# Designing a minibinder for a DUF4258 domain-containing protein

Target, a DUF4258 domain-containing protein: MILKSFSALRPLIFKVIPHAIERFRERVDPGMSDEQIADFLFEAWKEARPLGRYVKGGGRYAGRGVVFGVERRGGVTTVVTVHGREDEFIWNRQTFRRAAARGVLRWR

Starting binder: NDENDRVTDVERDGDTIRGIFGRSVPAKLELRFDRSRGTIRLRVRGNIWYAEVDVPTAAVPAGQEIAVMERLARPLKAAIDAAAAQ

A model of the two together, with the target as the first chain:
């Protein structure tokens, strides 16, 4: 069977920008190469789940233990930042939210 | 004579066929069969860029795997190259 057009295939086009690579090294693993980081994030994206609201056509996702920001624009999926390891990120956000709520409601 | 439209260094390993597409700016190719789902996945990979597509197995006749890789790799690599130029 001959495919009629590239558009009918719905390909995944994926990139990781330098800022996200820097954040990955800072927040997850400083010892990985650019290619290793990109490989990790590509596989993480394929099994990722959403964690928050879309911002500028993208959102926050978790996959393979890492939380990262993704924008989808013009048929290209781009990792634009890395927030950190999932357990550290979620724990820190929950701890902050609970402390803020206690500052308003929870000083009991 | 279209060296940049050719797949070379072909290697077979079970349900996976690997190769190199192009010459001047080569890209790694991987074609993987998923026989339980009746699909084939073709991936084209540069350094921090990927293009990947799933096709029905029926779109890849037996003995035509390399020809299909060559035909599909060109637009997938062009998509990577276009995205990299941004």

All structures and binding effects here are computed by a model, not measured.

## The binder's helix and strands

Mutant 1: what does R71M/L76Q do to the starting binder?

Result: Computed binding drops sharply, and the start remains the running best. Binder L76, on the helix, had rested against target F6 and P11, while R71 had no lasting contact. The mutant cannot be placed reliably. A polar glutamine may suit that nonpolar patch poorly, though the swaps are not separated.

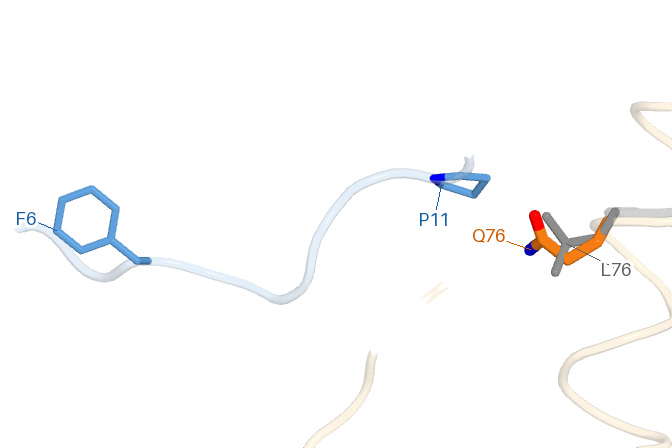
Binder L76Q beside target F6 and P11, with the old side chain gray, the new one orange and target residues blue. Dashes in these pictures mark polar contacts in a single prediction; the text follows the consensus of the predictions, so the two can differ.

Mutant 2: how does R45N, on strand 4, fare?

Result: Computed binding goes up, and R45N is carried forward in the running best. The arginine formed salt bridges with target E35 and D39, whereas the asparagine has no regular partner. Binder A79 also leaves target I13, and binder R32 nears the like-charged target K46. These contacts do not explain the gain.

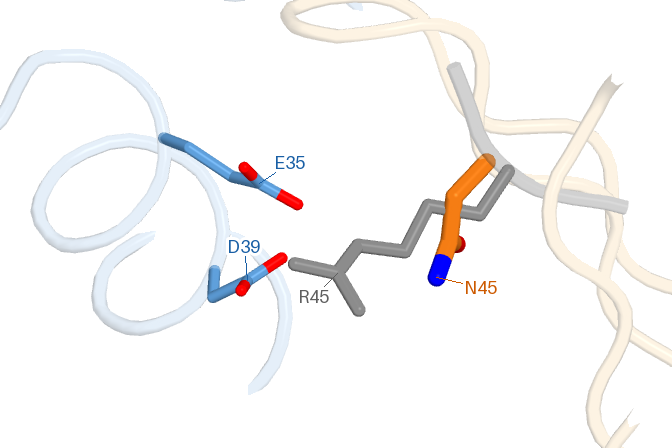
Binder R45N with target E35 and D39.

Mutant 3: what follows from Y50M/A79K?

Result: This mutant is expected to be a weaker binder. On strand 5, methionine keeps the tyrosine's backbone hydrogen bond to target F14 and its packing against F14, A38 and F42, but loses the contacts with D39. On the helix, position 79 trades target F6 for P11 and I13, bringing a charge to nonpolar residues. Either swap could be responsible.

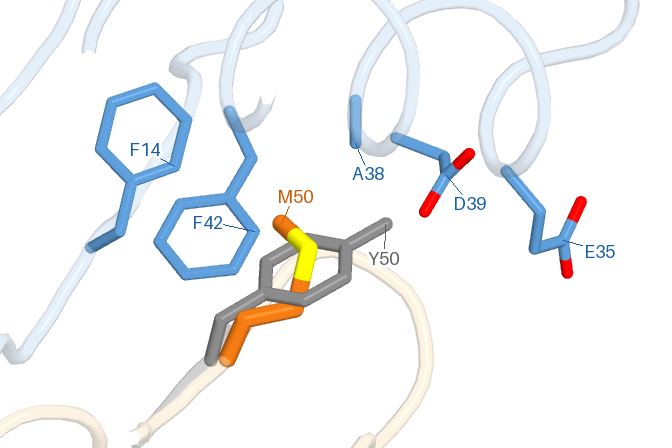
Binder Y50M with target F14, E35, A38, D39 and F42.

Mutant 4: what is the effect of R41E/A83G?

Result: The modelled interaction gets weaker. Binder R41, on strand 4, sat near target K46. Glutamate reaches target F42 but meets another like charge, target E43. On the helix, glycine loses a faint contact with target I13 and may loosen the fold. Neither swap is tested alone.

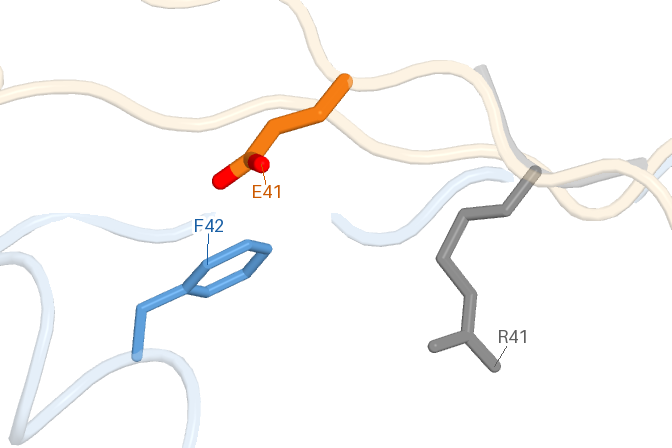
Binder R41E with target F42, the old binder overlaid on the new pose.

Mutant 5: does R71A change anything?

Result: Computed binding holds about level, and the swap is not kept. This helix position loses its packing against target I2, while binder I48 picks up target V16. R71 seems dispensable, which points toward L76Q as the problem in mutant 1.

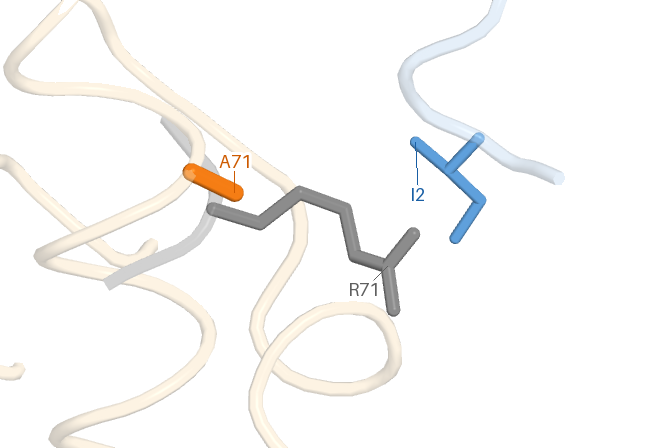
Binder R71A with target I2.

## Charged side chains and their surroundings

Mutant 6: what happens with K28R, on strand 3?

Result: The modelled interaction is about the same, so the running best stands. Lysine and arginine both form a salt bridge with target E35, suggesting that either positive group serves.

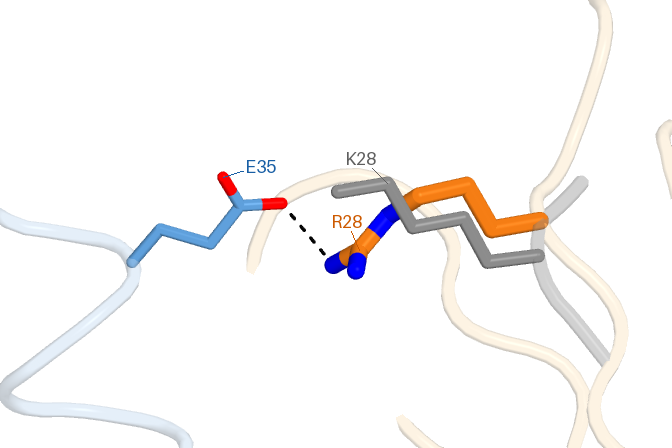
Binder K28R with target E35.

Mutant 7: how does R43N/V55R compare?

Result: Computed binding goes down. On strand 4, position 43 gives up packing against target F42 and a salt bridge with E43, and now only grazes E35. Loop position 55 exchanges packing against target L3 for a hydrogen bond to S5. The binder shifts, and its K28 loses target E35. The lost charge pairs may matter, but the blame cannot be divided.

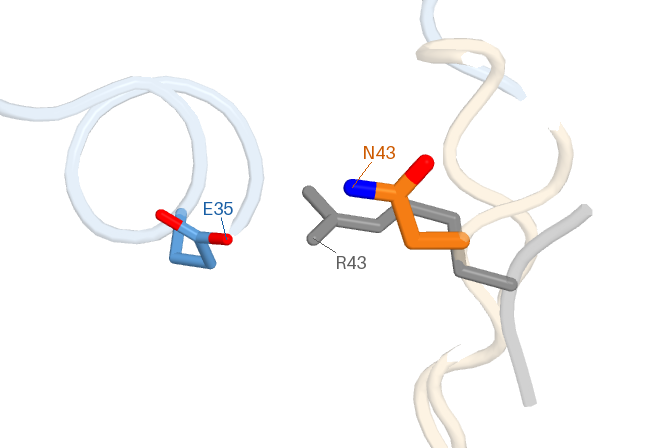
Binder R43N with target E35, the old binder overlaid on the new pose.

Mutant 8: what does the charge reversal E52R do?

Result: A much weaker binder is expected. On strand 5, E52 had a salt bridge with target K46, packing against F42 and a backbone hydrogen bond with L12. Arginine merely brushes this region, and the binder moves. Replacing attraction to K46 with repulsion is a likely cause.

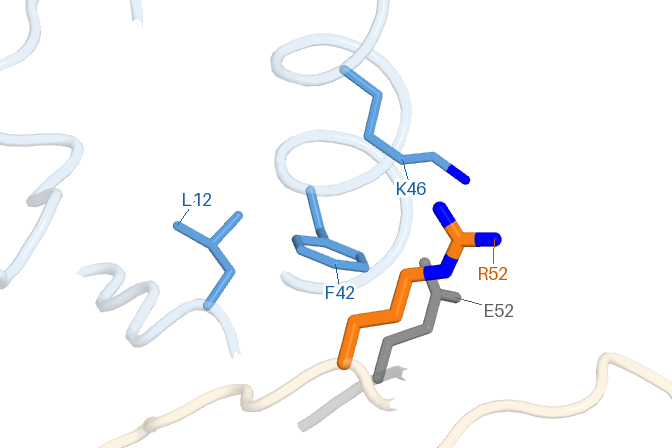
Binder E52R with target L12, F42 and K46.

Mutant 9: what about V68E, on the helix?

Result: Computed binding falls steeply. Valine only skimmed target I2, and glutamate finds no stable partner. Elsewhere, binder Y50 loses a hydrogen bond to target D39. Such small changes hardly explain the drop, though the new charge might disturb the binder's own packing.

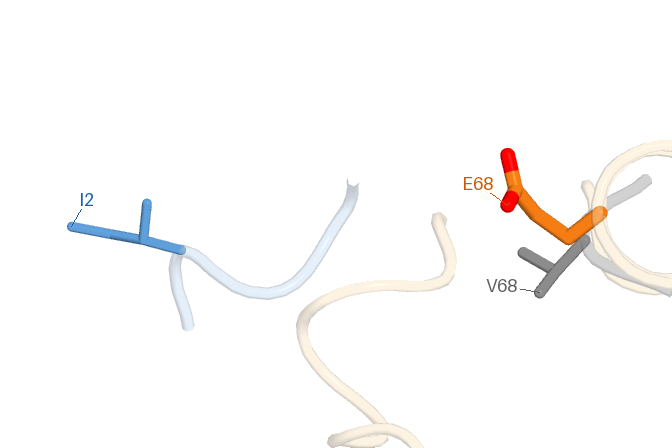
Binder V68E with target I2.

Mutant 10: where does K28R/R41D lead?

Result: The modelled interaction gets far weaker. Binder K28 had paired with target E35 and binder R41 lay near target K46, but now no dependable arrangement emerges. Since K28R alone changed little, R41D is the likely cause, even though an acid near K46 looks attractive on paper.

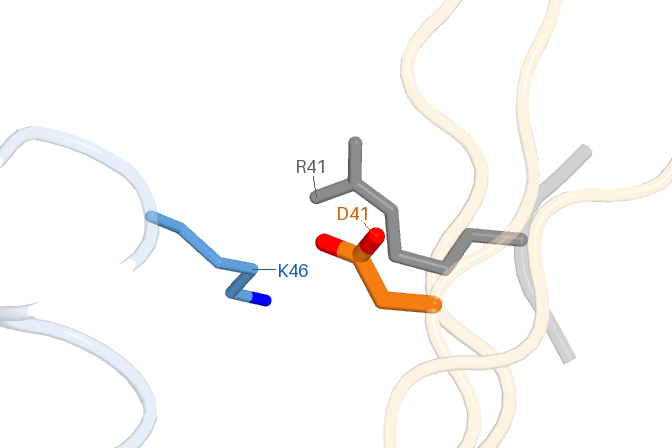
Binder R41D with target K46, the mutant overlaid on the earlier pose.

## Nonpolar patches and strand 5

Mutant 11: how does R41F/L76K turn out?

Result: Computed binding is far lower. Phenylalanine removes the like charge near target K46, while lysine puts a charge where leucine lay against target F6. The complex is too uncertain to read new contacts. As in mutant 1, losing a nonpolar residue at binder position 76 is plausible as a cause, but not isolated.

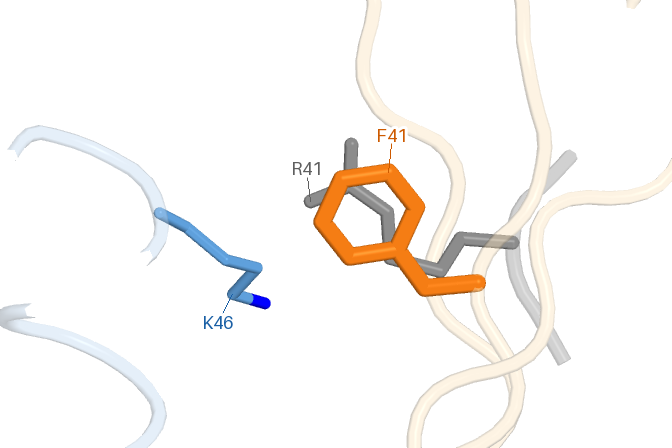
Binder R41F with target K46, the mutant overlaid on the earlier pose.

Mutant 12: what comes of Y50D/L76E?

Result: This is expected to be a far weaker binder, and the model cannot settle on a placement. Aspartate would put a negative charge by target D39 and remove the ring lying against F14, A38 and F42. Glutamate would face the nonpolar target F6. Both could contribute.

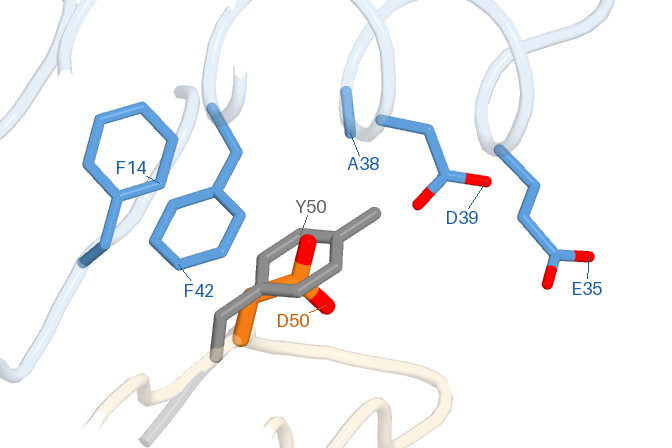
Binder Y50D with target F14, E35, A38, D39 and F42, the mutant overlaid on the earlier pose.

Mutant 13: what does E52M do?

Result: Computed binding declines. Methionine still lies against target F42 but lacks the salt bridge to K46 and the backbone bond to L12. Glutamate thus outranks a neutral side chain, and the positive one in mutant 8 costs most, which suggests that charge matters here.

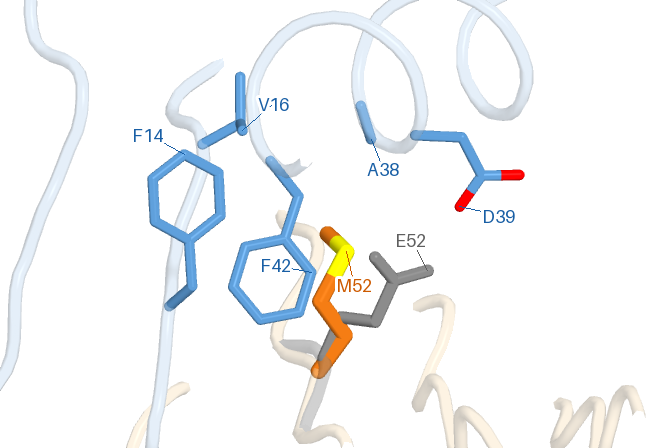
Binder E52M with target F14, V16, A38, D39 and F42, the old binder overlaid on the new pose.

## Loops and the neighboring strand

Mutant 14: how do the loop swaps R32S/A59L fare?

Result: The modelled interaction weakens greatly. Serine removes a like charge near target K46, and leucine contacts target I2 where alanine met L3. The binder's helix gains packing against target F6 and I13, but its K28 loses the bridge to target E35. These mixed changes leave the size of the loss unexplained.

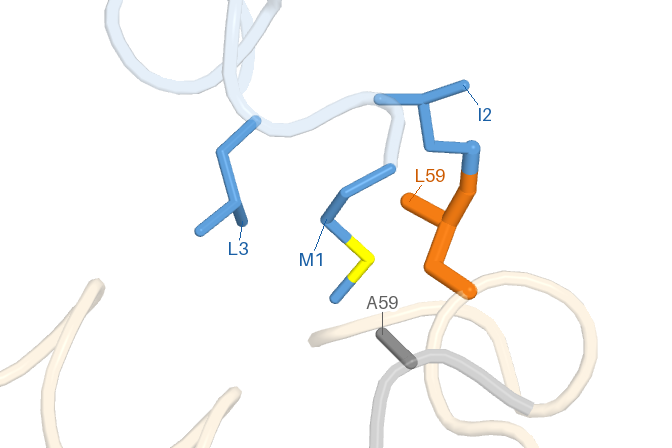
Binder A59L with target M1, I2 and L3.

Mutant 15: what happens with A51V/V53M, on strand 5?

Result: A weaker binder is predicted. Alanine lightly touched target L12 and I13, whereas valine sits against P11. Methionine keeps position 53's contacts with target L9 and P11. Two larger side chains may crowd this spot, though the contacts show no clear cause.

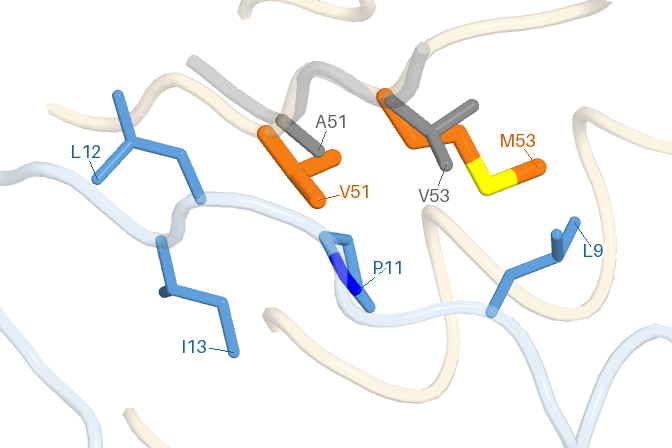
Binder A51V/V53M with target L9, P11, L12 and I13.

Mutant 16: what is the effect of F33E/Q86S?

Result: Computed binding rises sharply, and both swaps join R45N in the running best. Loop position 33 has no persistent target contact before or after, and serine loses the terminal glutamine's slight touch on target G74. The binder shifts: its K28 switches from target E35 to D39, its T39 meets target F42, and its R41 meets target E35. Binder E52 loses target L12 and F42. The benefit seems indirect, and neither swap can be credited alone.

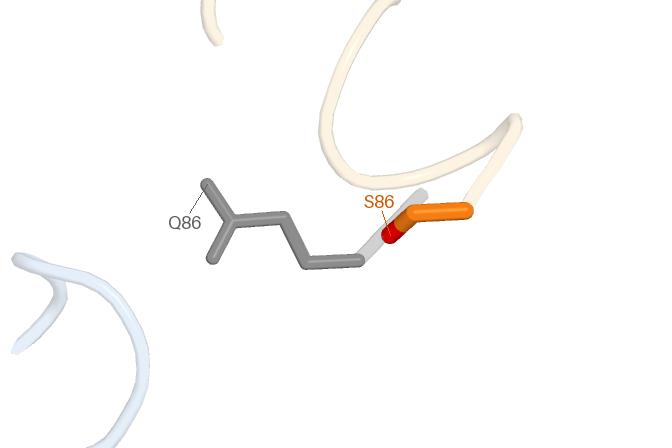
Binder Q86S, the old binder overlaid on the new pose, with no target residue near enough to draw.

Mutant 17: how does Y50I compare?

Result: Computed binding is roughly unchanged, so the running best keeps Y50. Isoleucine retains the backbone bond to target F14 and packing against F14, A38 and F42, but loses the hydrogen bonds to A38 and D39. The binder shifts, bringing its I48 against target D34 and its E52 against target F42. The tyrosine's extra bonds appear replaceable in this setting.

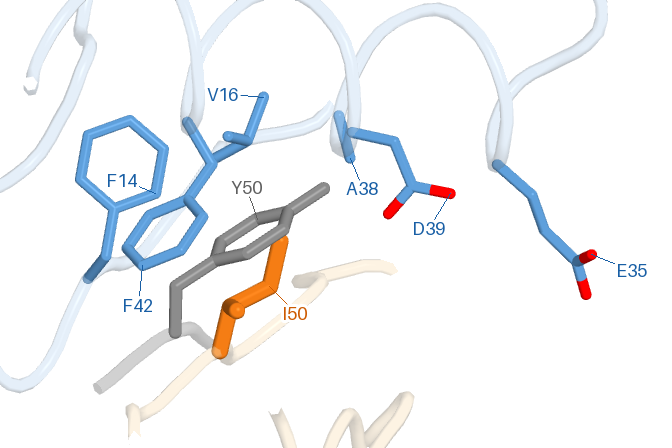
Binder Y50I with target F14, V16, E35, A38, D39 and F42.

## The whole interface

The overall best is mutant 16, carrying R45N/F33E/Q86S. It is expected to be a much stronger binder than the start, and its interface is predicted with confidence.

Its sequence: NDENDRVTDVERDGDTIRGIFGRSVPAKLELREDRSRGTIRLRVNGNIWYAEVDVPTAAVPAGQEIAVMERLARPLKAAIDAAAAS

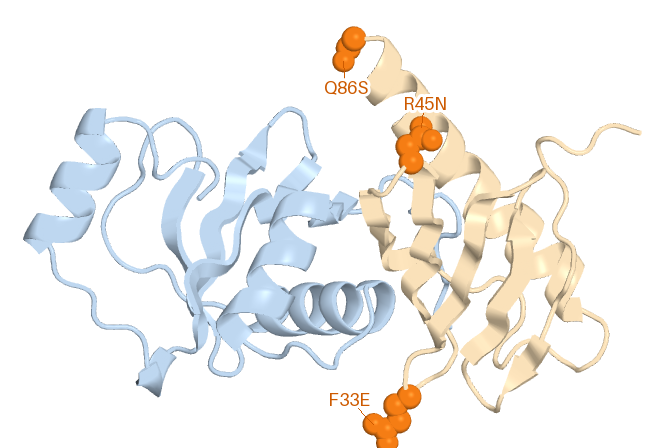
The whole complex, with the target pale blue, the binder pale orange and side chains that differ from the start as orange spheres.

The predictions favor a binder strand that pairs with the target's, through backbone bonds from binder I48 and Y50 to target V16 and F14. Position 50 suits a bulky side chain, tyrosine or isoleucine, against target F14, A38 and F42. Beside it, binder W49 covers target I13, K15 and V76, although neither W49 nor I48 is varied. Binder L76 adds nonpolar packing against target I13.

Around this core, the predictions favor an acid at binder position 52 facing target K46, and positive side chains at 28, 41 and 43 facing the acidic patch of target D34, E35 and D39. They also favor N45 and the E33/S86 pair in the binder, although none of these holds a lasting target contact.

The clearest swaps to avoid are E52R, E52M and V68E. Computed binding also falls with polar or charged residues at binder position 76, acids at 41, aspartate at 50, added bulk at 51 and 53, and R32S/A59L, but that evidence comes from paired swaps.